The target is a bacterial TfoX C-terminal domain-containing protein: MNRIVADDNRKISEMRNLGPACEGDLNAVGIRTADQLKKLGAEDAFVQMLIGRKKQGRSGKCCNAAYLYALYGAIHDIDWRELPEGKKQHFKTLTAEMRASGQFV

The starting design is a 93-residue minibinder: NQVEEQLRKLREFRKILPQFRKYALEYKALRRGGATNEEAEPIYKEAKGYLAQLEDYVAAAMKHDYDEEIREAFIEEYNVADDLDSEMIRLAQ

A model of the two together, with the target as the first chain:
Amino acid sequence: MNRIVADDNRKISEMRNLGPACEGDLNAVGIRTADQLKKLGAEDAFVQMLIGRKKQGRSGKCCNAAYLYALYGAIHDIDWRELPEGKKQHFKTLTAEMRASGQFV
Amino acid sequence: NQVEEQLRKLREFRKILPQFRKYALEYKALRRGGATNEEAEPIYKEAKGYLAQLEDYVAAAMKHDYDEEIREAFIEEYNVADDLDSEMIRLAQ
Repeated sequence: MNRIVADDNRKISEMRNLGPACEGDLNAVGIRTADQLKKLGAEDAFVQMLIGRKKQGRSGKCCNAAYLYALYGAIHDIDWRELPEGKKQHFKTLTAEMRASGQFV
Repeated sequence: NQVEEQLRKLREFRKILPQFRKYALEYKALRRGGATNEEAEPIYKEAKGYLAQLEDYVAAAMKHDYDEEIREAFIEEYNVADDLDSEMIRLAQ
């Protein structure tokens, strides 16, 4: 059985977990659709968001694991509150390292 | 206005945090003291109930067009609860 898989053209704010604030942040760095977010991946998109926010002079407080929970869940269609514990721990470690670097503050 | 409503919700969230912490710490004490999963289950459920309320506030702050500082306060303060939840989950097996 052959199936044609269409691109996921949803706006970021239409994705699970995500809303207008995350959409604005991602749009500012050229990520406008669910397909683009899925192709880039949660961690790379998160880094692009932080870089974009820093260029705009905004708070580095968004270097926080919950944003990664939300992005990862949106890509995999999982409520961020139900991510596997191993994934949450990985994202907590990653964001702690990024905060310690000072690169995004 | 919208910012005033968001601040009201943040104050509500901040009232729930200590209730979650109370039950999460009680759960940890019970399990570390030798209580079985079954014996500690009512306290675990209380903690998870408050956590679900906290999570709903955070989910709303991420989903809706909240003030940036208010949204960041929700998320920053949620991390404390998230760490405690991780500890409970490890003890629950």

The binder's second helix lies against target W80, R81 and the loop around L18. Its third helix runs from a basic patch (target R53, R58 and K61) toward target Y69 and K92. Every structure and outcome here comes from computer prediction, with nothing measured at the bench. Mutations are always in the binder, and each variant is compared with the parent sequence, the best design up to that point.

What do A59V and R71T do together? They are predicted to weaken binding. V59 keeps alanine's contact with target W80 but loses R81, T71 gives up target A21, and the binder shifts. Both new residues are beta-branched, which may suit their helices poorly.

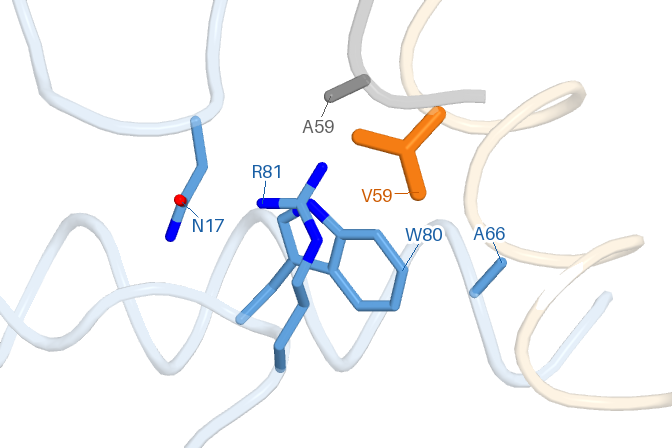
A59V near target N17, A66, W80 and R81, with the old side chain gray, the new one orange and target residues blue. Each close-up shows one of several predicted models, with close polar atoms joined by dashes; the discussion ignores those that don't recur across predictions.

How does a variant with M62F and E76Y fare? It is expected to enhance affinity and becomes the parent sequence. In helix 2, F62 retains target Y67 and A70, trades W80 for A66, and forms a backbone hydrogen bond with G19. In helix 3, Y76 rests against target K61, where glutamate had no lasting partner. Either ring could be responsible.

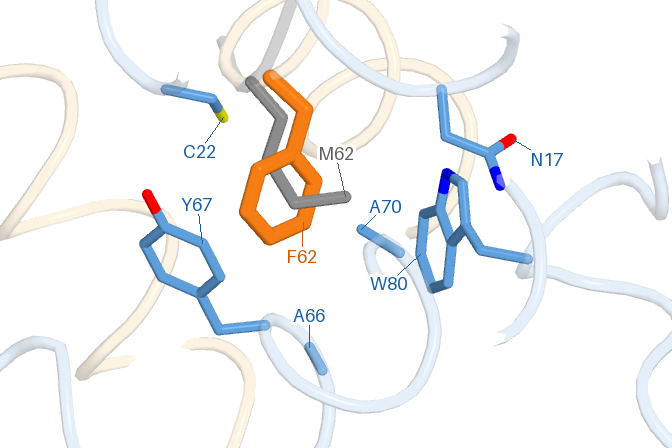
M62F among target N17, C22, A66, Y67, A70 and W80.

What follows from D56P with H64F? Predicted binding weakens sharply. Position 56 loses its salt bridge to target R81, while loop position 64 only grazes target P20 before and after. Proline lacks a backbone amide hydrogen and probably disturbs helix 2.

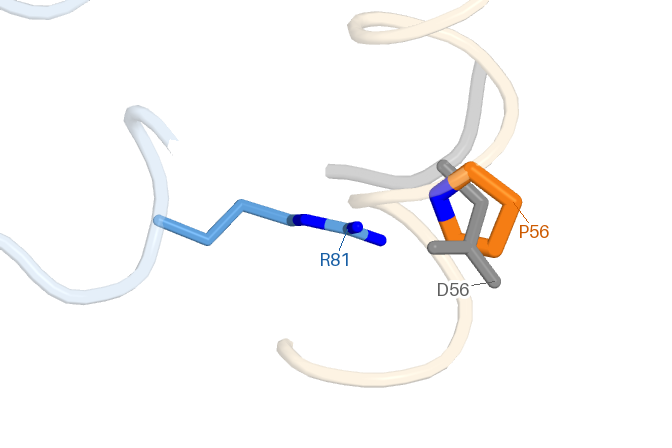
D56P beside target R81.

What about E72R and I75H in helix 3? The pair is expected to reduce affinity. E72 pairs with target R53, hydrogen bonds to S59 and leans on K61; arginine keeps none of this, plausibly repelled by the basic patch. H75 also loses isoleucine's contact with target C62 and its backbone hydrogen bond involving N64.

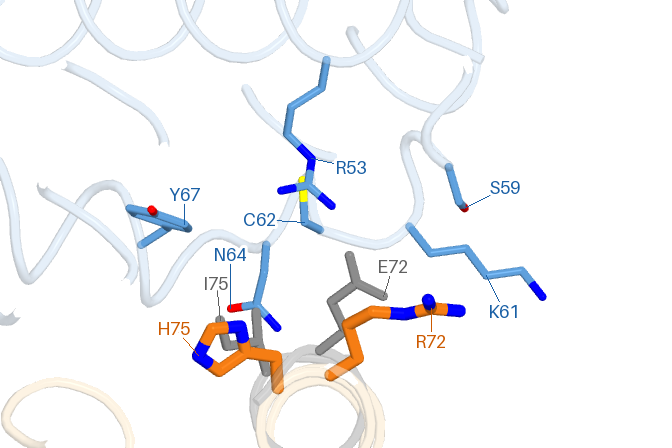
E72R and I75H with target R53, S59, K61, C62, N64 and Y67.

How do A59L and I89H affect the design? They are predicted to weaken binding greatly. Position 59 still meets target W80 and position 89 still meets target E85, so the contacts explain little. Leucine may be too bulky for the space alanine occupies.

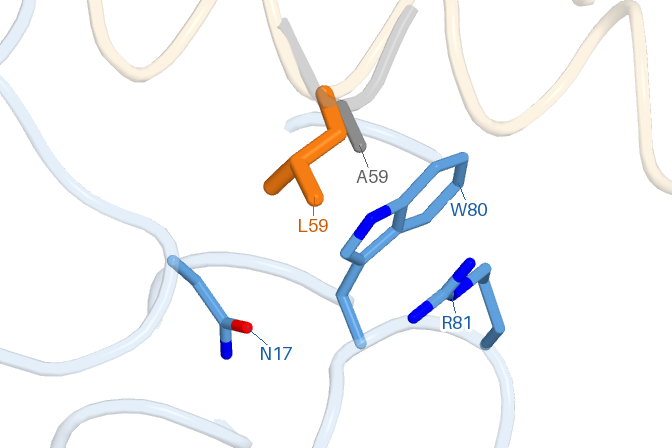
A59L near target N17, W80 and R81.

What happens with R71V and Y76R? Affinity is expected to fall. V71 loses arginine's packing against target A21 and its salt bridge to D25, and R76 loses tyrosine's contact with target K61. Placing a positive charge near that lysine may add to the cost.

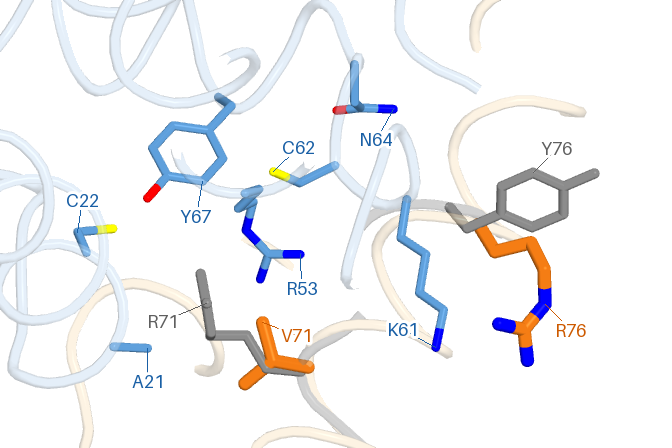
R71V and Y76R with target residues including A21, R53 and K61.

Does pairing A59V with E72Q change anything? Yes, it is predicted to weaken binding. V59 stays against target W80, but neutral Q72 only brushes target R53 and S59, losing the salt bridge and hydrogen bond. The binder shifts in both variants containing V59, hinting that this position needs a small residue.

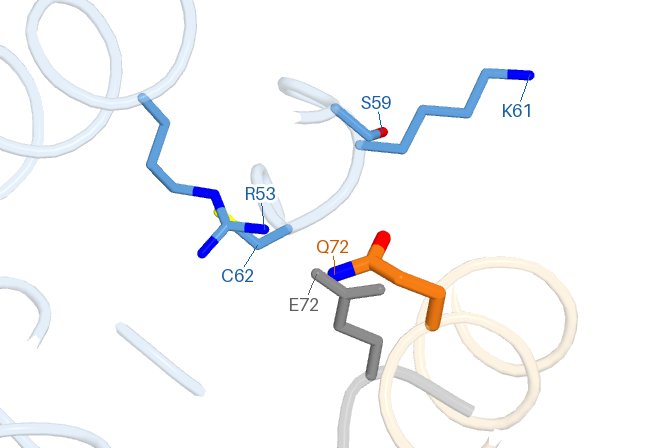
E72Q facing target R53, S59, K61 and C62.

What is the effect of K63Y and D82E? A large drop in affinity is expected. K63 hydrogen bonds to the backbone of target S13, M15 and L18, whereas tyrosine merely skims that loop. A lysine's amino group can serve several carbonyls at once. E82 keeps the hydrogen bond to target Y69 but loses the salt bridge to K92, so both mutations may contribute.

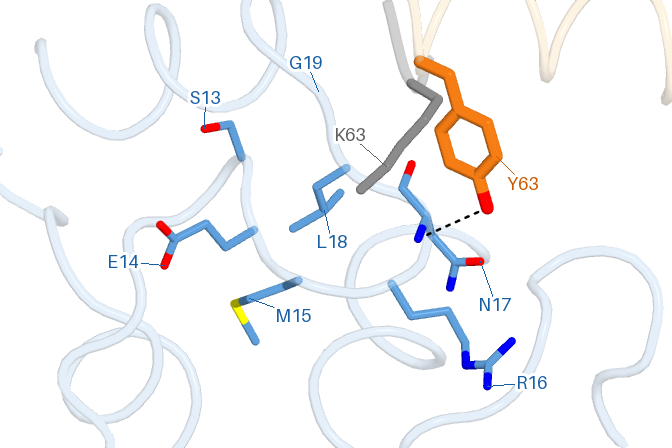
K63Y beside the target segment from S13 to G19.

And K63H combined with Y78D? This variant is predicted to bind much more weakly. The shorter histidine also fails to hydrogen bond to the target loop. D78 gains a hydrogen bond to target N64, but gives up the tyrosine ring's packing against target A66 and W80.

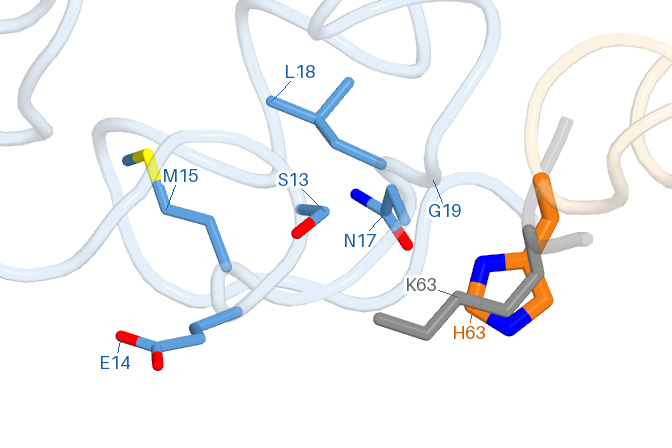
K63H near target S13, E14, M15, N17, L18 and G19.

Where do D65F and E68L lead? They are expected to reduce affinity severely. Loop position 65 loses contact with target P20, and position 68 loses salt bridges to target R53 and R58. Neither hydrophobic replacement finds a stable partner, and their separate costs are unknown.

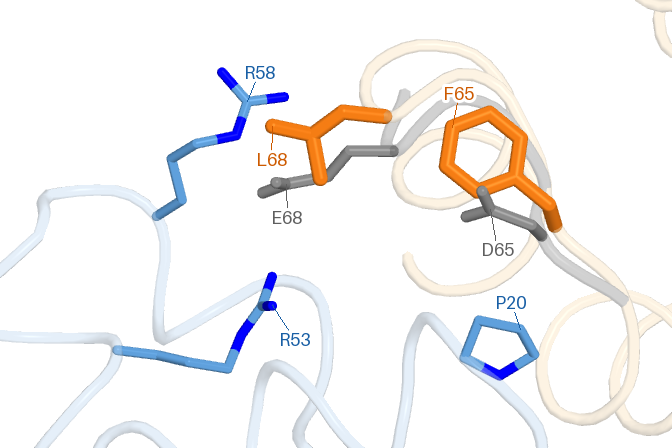
E68L and D65F with target P20, R53 and R58.

How do R21K and N79S compare with the parent sequence? They are predicted to strengthen binding, and both are carried forward. Position 21, in helix 1, has no persistent target contact either way, and S79 touches target N64 more lightly than asparagine does. The contacts do not account for the gain.

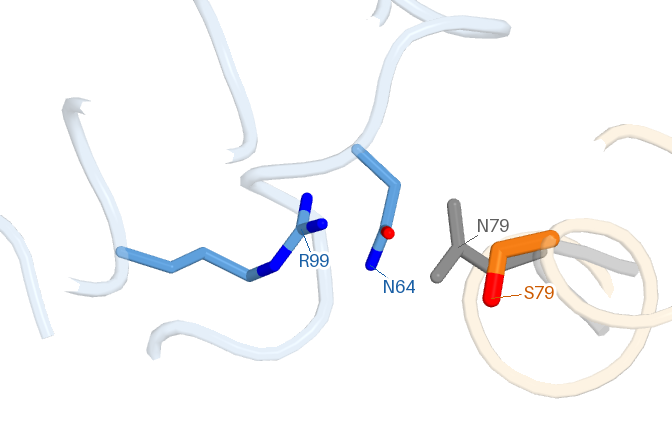
N79S near target N64 and R99.

What comes of E55F and S86W? Expected affinity falls steeply. F55 lies against target W80 and R81 as glutamate does, while W86 replaces serine's hydrogen bond to target K92 with packing. Binder D82 also loses some of its hold on K92, suggesting that tryptophan crowds this polar cluster.

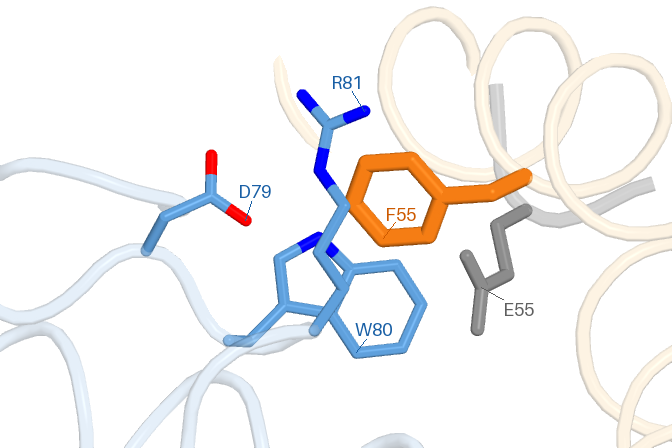
E55F beside target D79, W80 and R81.

What if the mutations are E68Q and Y76Q? Predicted binding is about the same, and the parent sequence stays. Q68 loses the salt bridges to target R53 and R58, while Q76 settles against target K61, which tyrosine only grazes in this parent. Unless Q76 compensates, those bridges seem dispensable, so their loss alone may not explain the D65F and E68L result.

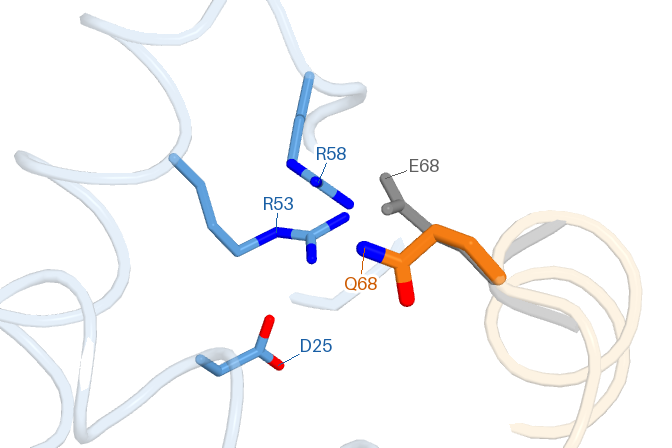
E68Q with target D25, R53 and R58.

How does the design respond to D65E and D82P? Binding is predicted to weaken greatly. E65 loses target P20, and P82 loses aspartate's hydrogen bonds to target Y69 and K92 along with the K92 salt bridge. Proline may also distort helix 3.

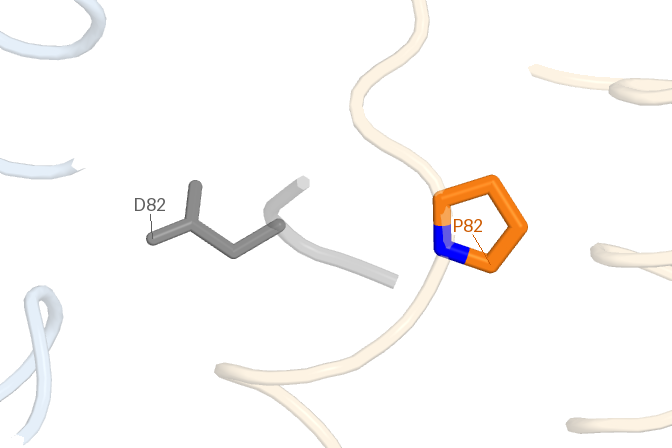
D82P with the old binder overlaid on the new pose and no target residue near enough to draw.

What do D82W and D83W bring? They are expected to reduce affinity substantially. W82 spreads over target N64, A65, A66 and K92, and W83 meets K92 more fully than aspartate does. However, the hydrogen bond to target Y69 and the K92 salt bridge disappear, and extra packing apparently cannot replace them.

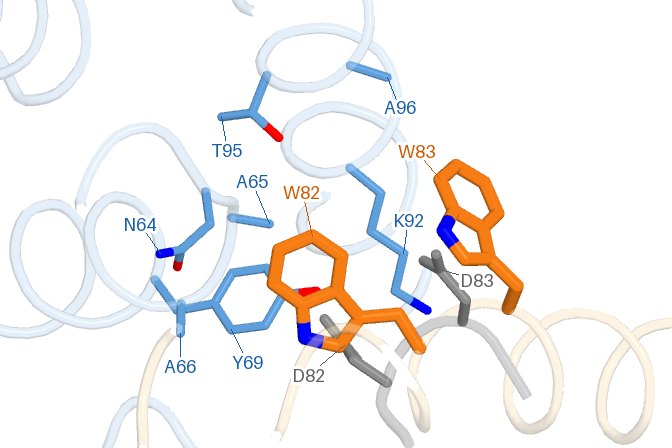
D82W and D83W among target residues including N64, A66, Y69 and K92.

Do E55Q and F62L make a difference? Expected affinity hardly moves, and neither is kept. Q55 preserves the packing against target W80 and R81, so charge seems unnecessary there. L62 keeps target Y67 and the backbone bond to G19, exchanging A66 and A70 for W80. An aliphatic side chain appears workable here.

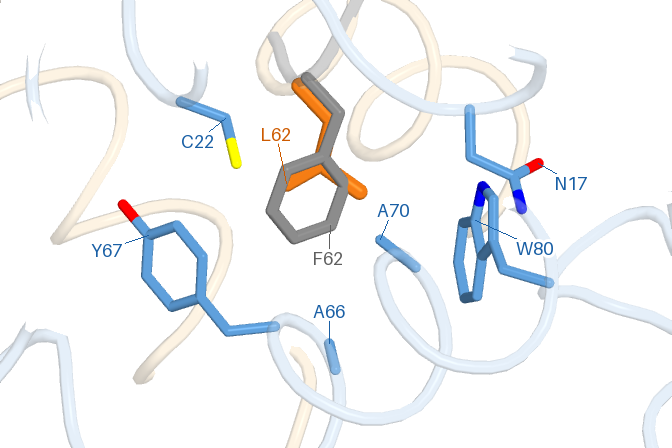
F62L among target N17, C22, A66, Y67, A70 and W80.

What results from D56G with D83L? Predicted binding is essentially unchanged, leaving the parent sequence in place. G56 loses the salt bridge to target R81, and position 83 remains at the fringe of target K92. The earlier D56P and H64F penalty therefore probably reflects the proline or F64 more than the missing bridge.

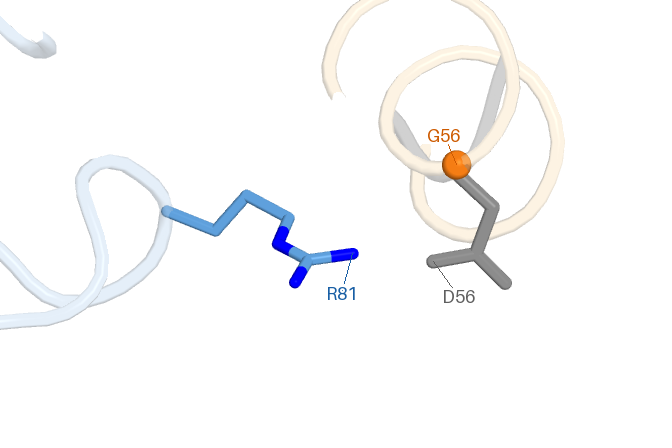
D56G beside target R81.

The best design carries R21K, M62F, E76Y and N79S, and is predicted to bind far more strongly than the start: NQVEEQLRKLREFRKILPQFKKYALEYKALRRGGATNEEAEPIYKEAKGYLAQLEDYVAAAFKHDYDEEIREAFIYEYSVADDLDSEMIRLAQ

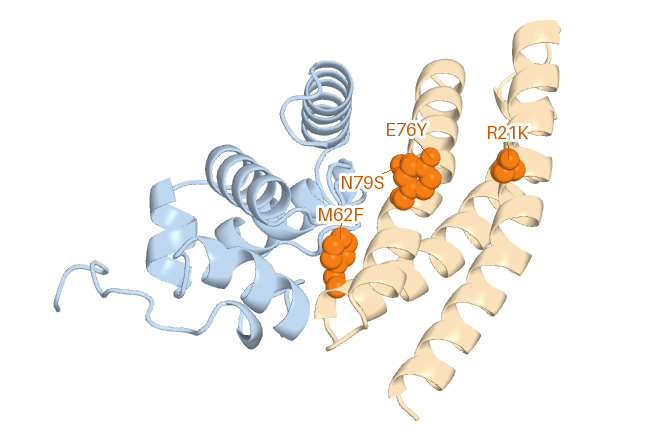
The final complex, with the target pale blue, the binder pale orange and side chains that differ from the start as orange spheres.

On binder helix 2, the predictions favor a small residue at 59 against target W80, a sizeable hydrophobic one such as phenylalanine or leucine at 62 against target Y67, and lysine at 63 to hydrogen bond with the target loop. Aspartate at 65 maintains the contact with target P20.

On helix 3, they favor arginine at 71 beside target A21, glutamate at 72 in the basic patch, packing side chains like I75 and Y78, and aspartate at 82 linking target Y69 and K92, with serine nearby at 86. The charges at binder positions 55, 56, 68 and 83 appear more negotiable.

Because the mutations come in pairs, these preferences are inferences. The predictions argue against proline within the helices, added bulk at 59, positive charge at 72, and aromatic rings in place of the hydrogen-bonding side chains at 63, 82 and 86.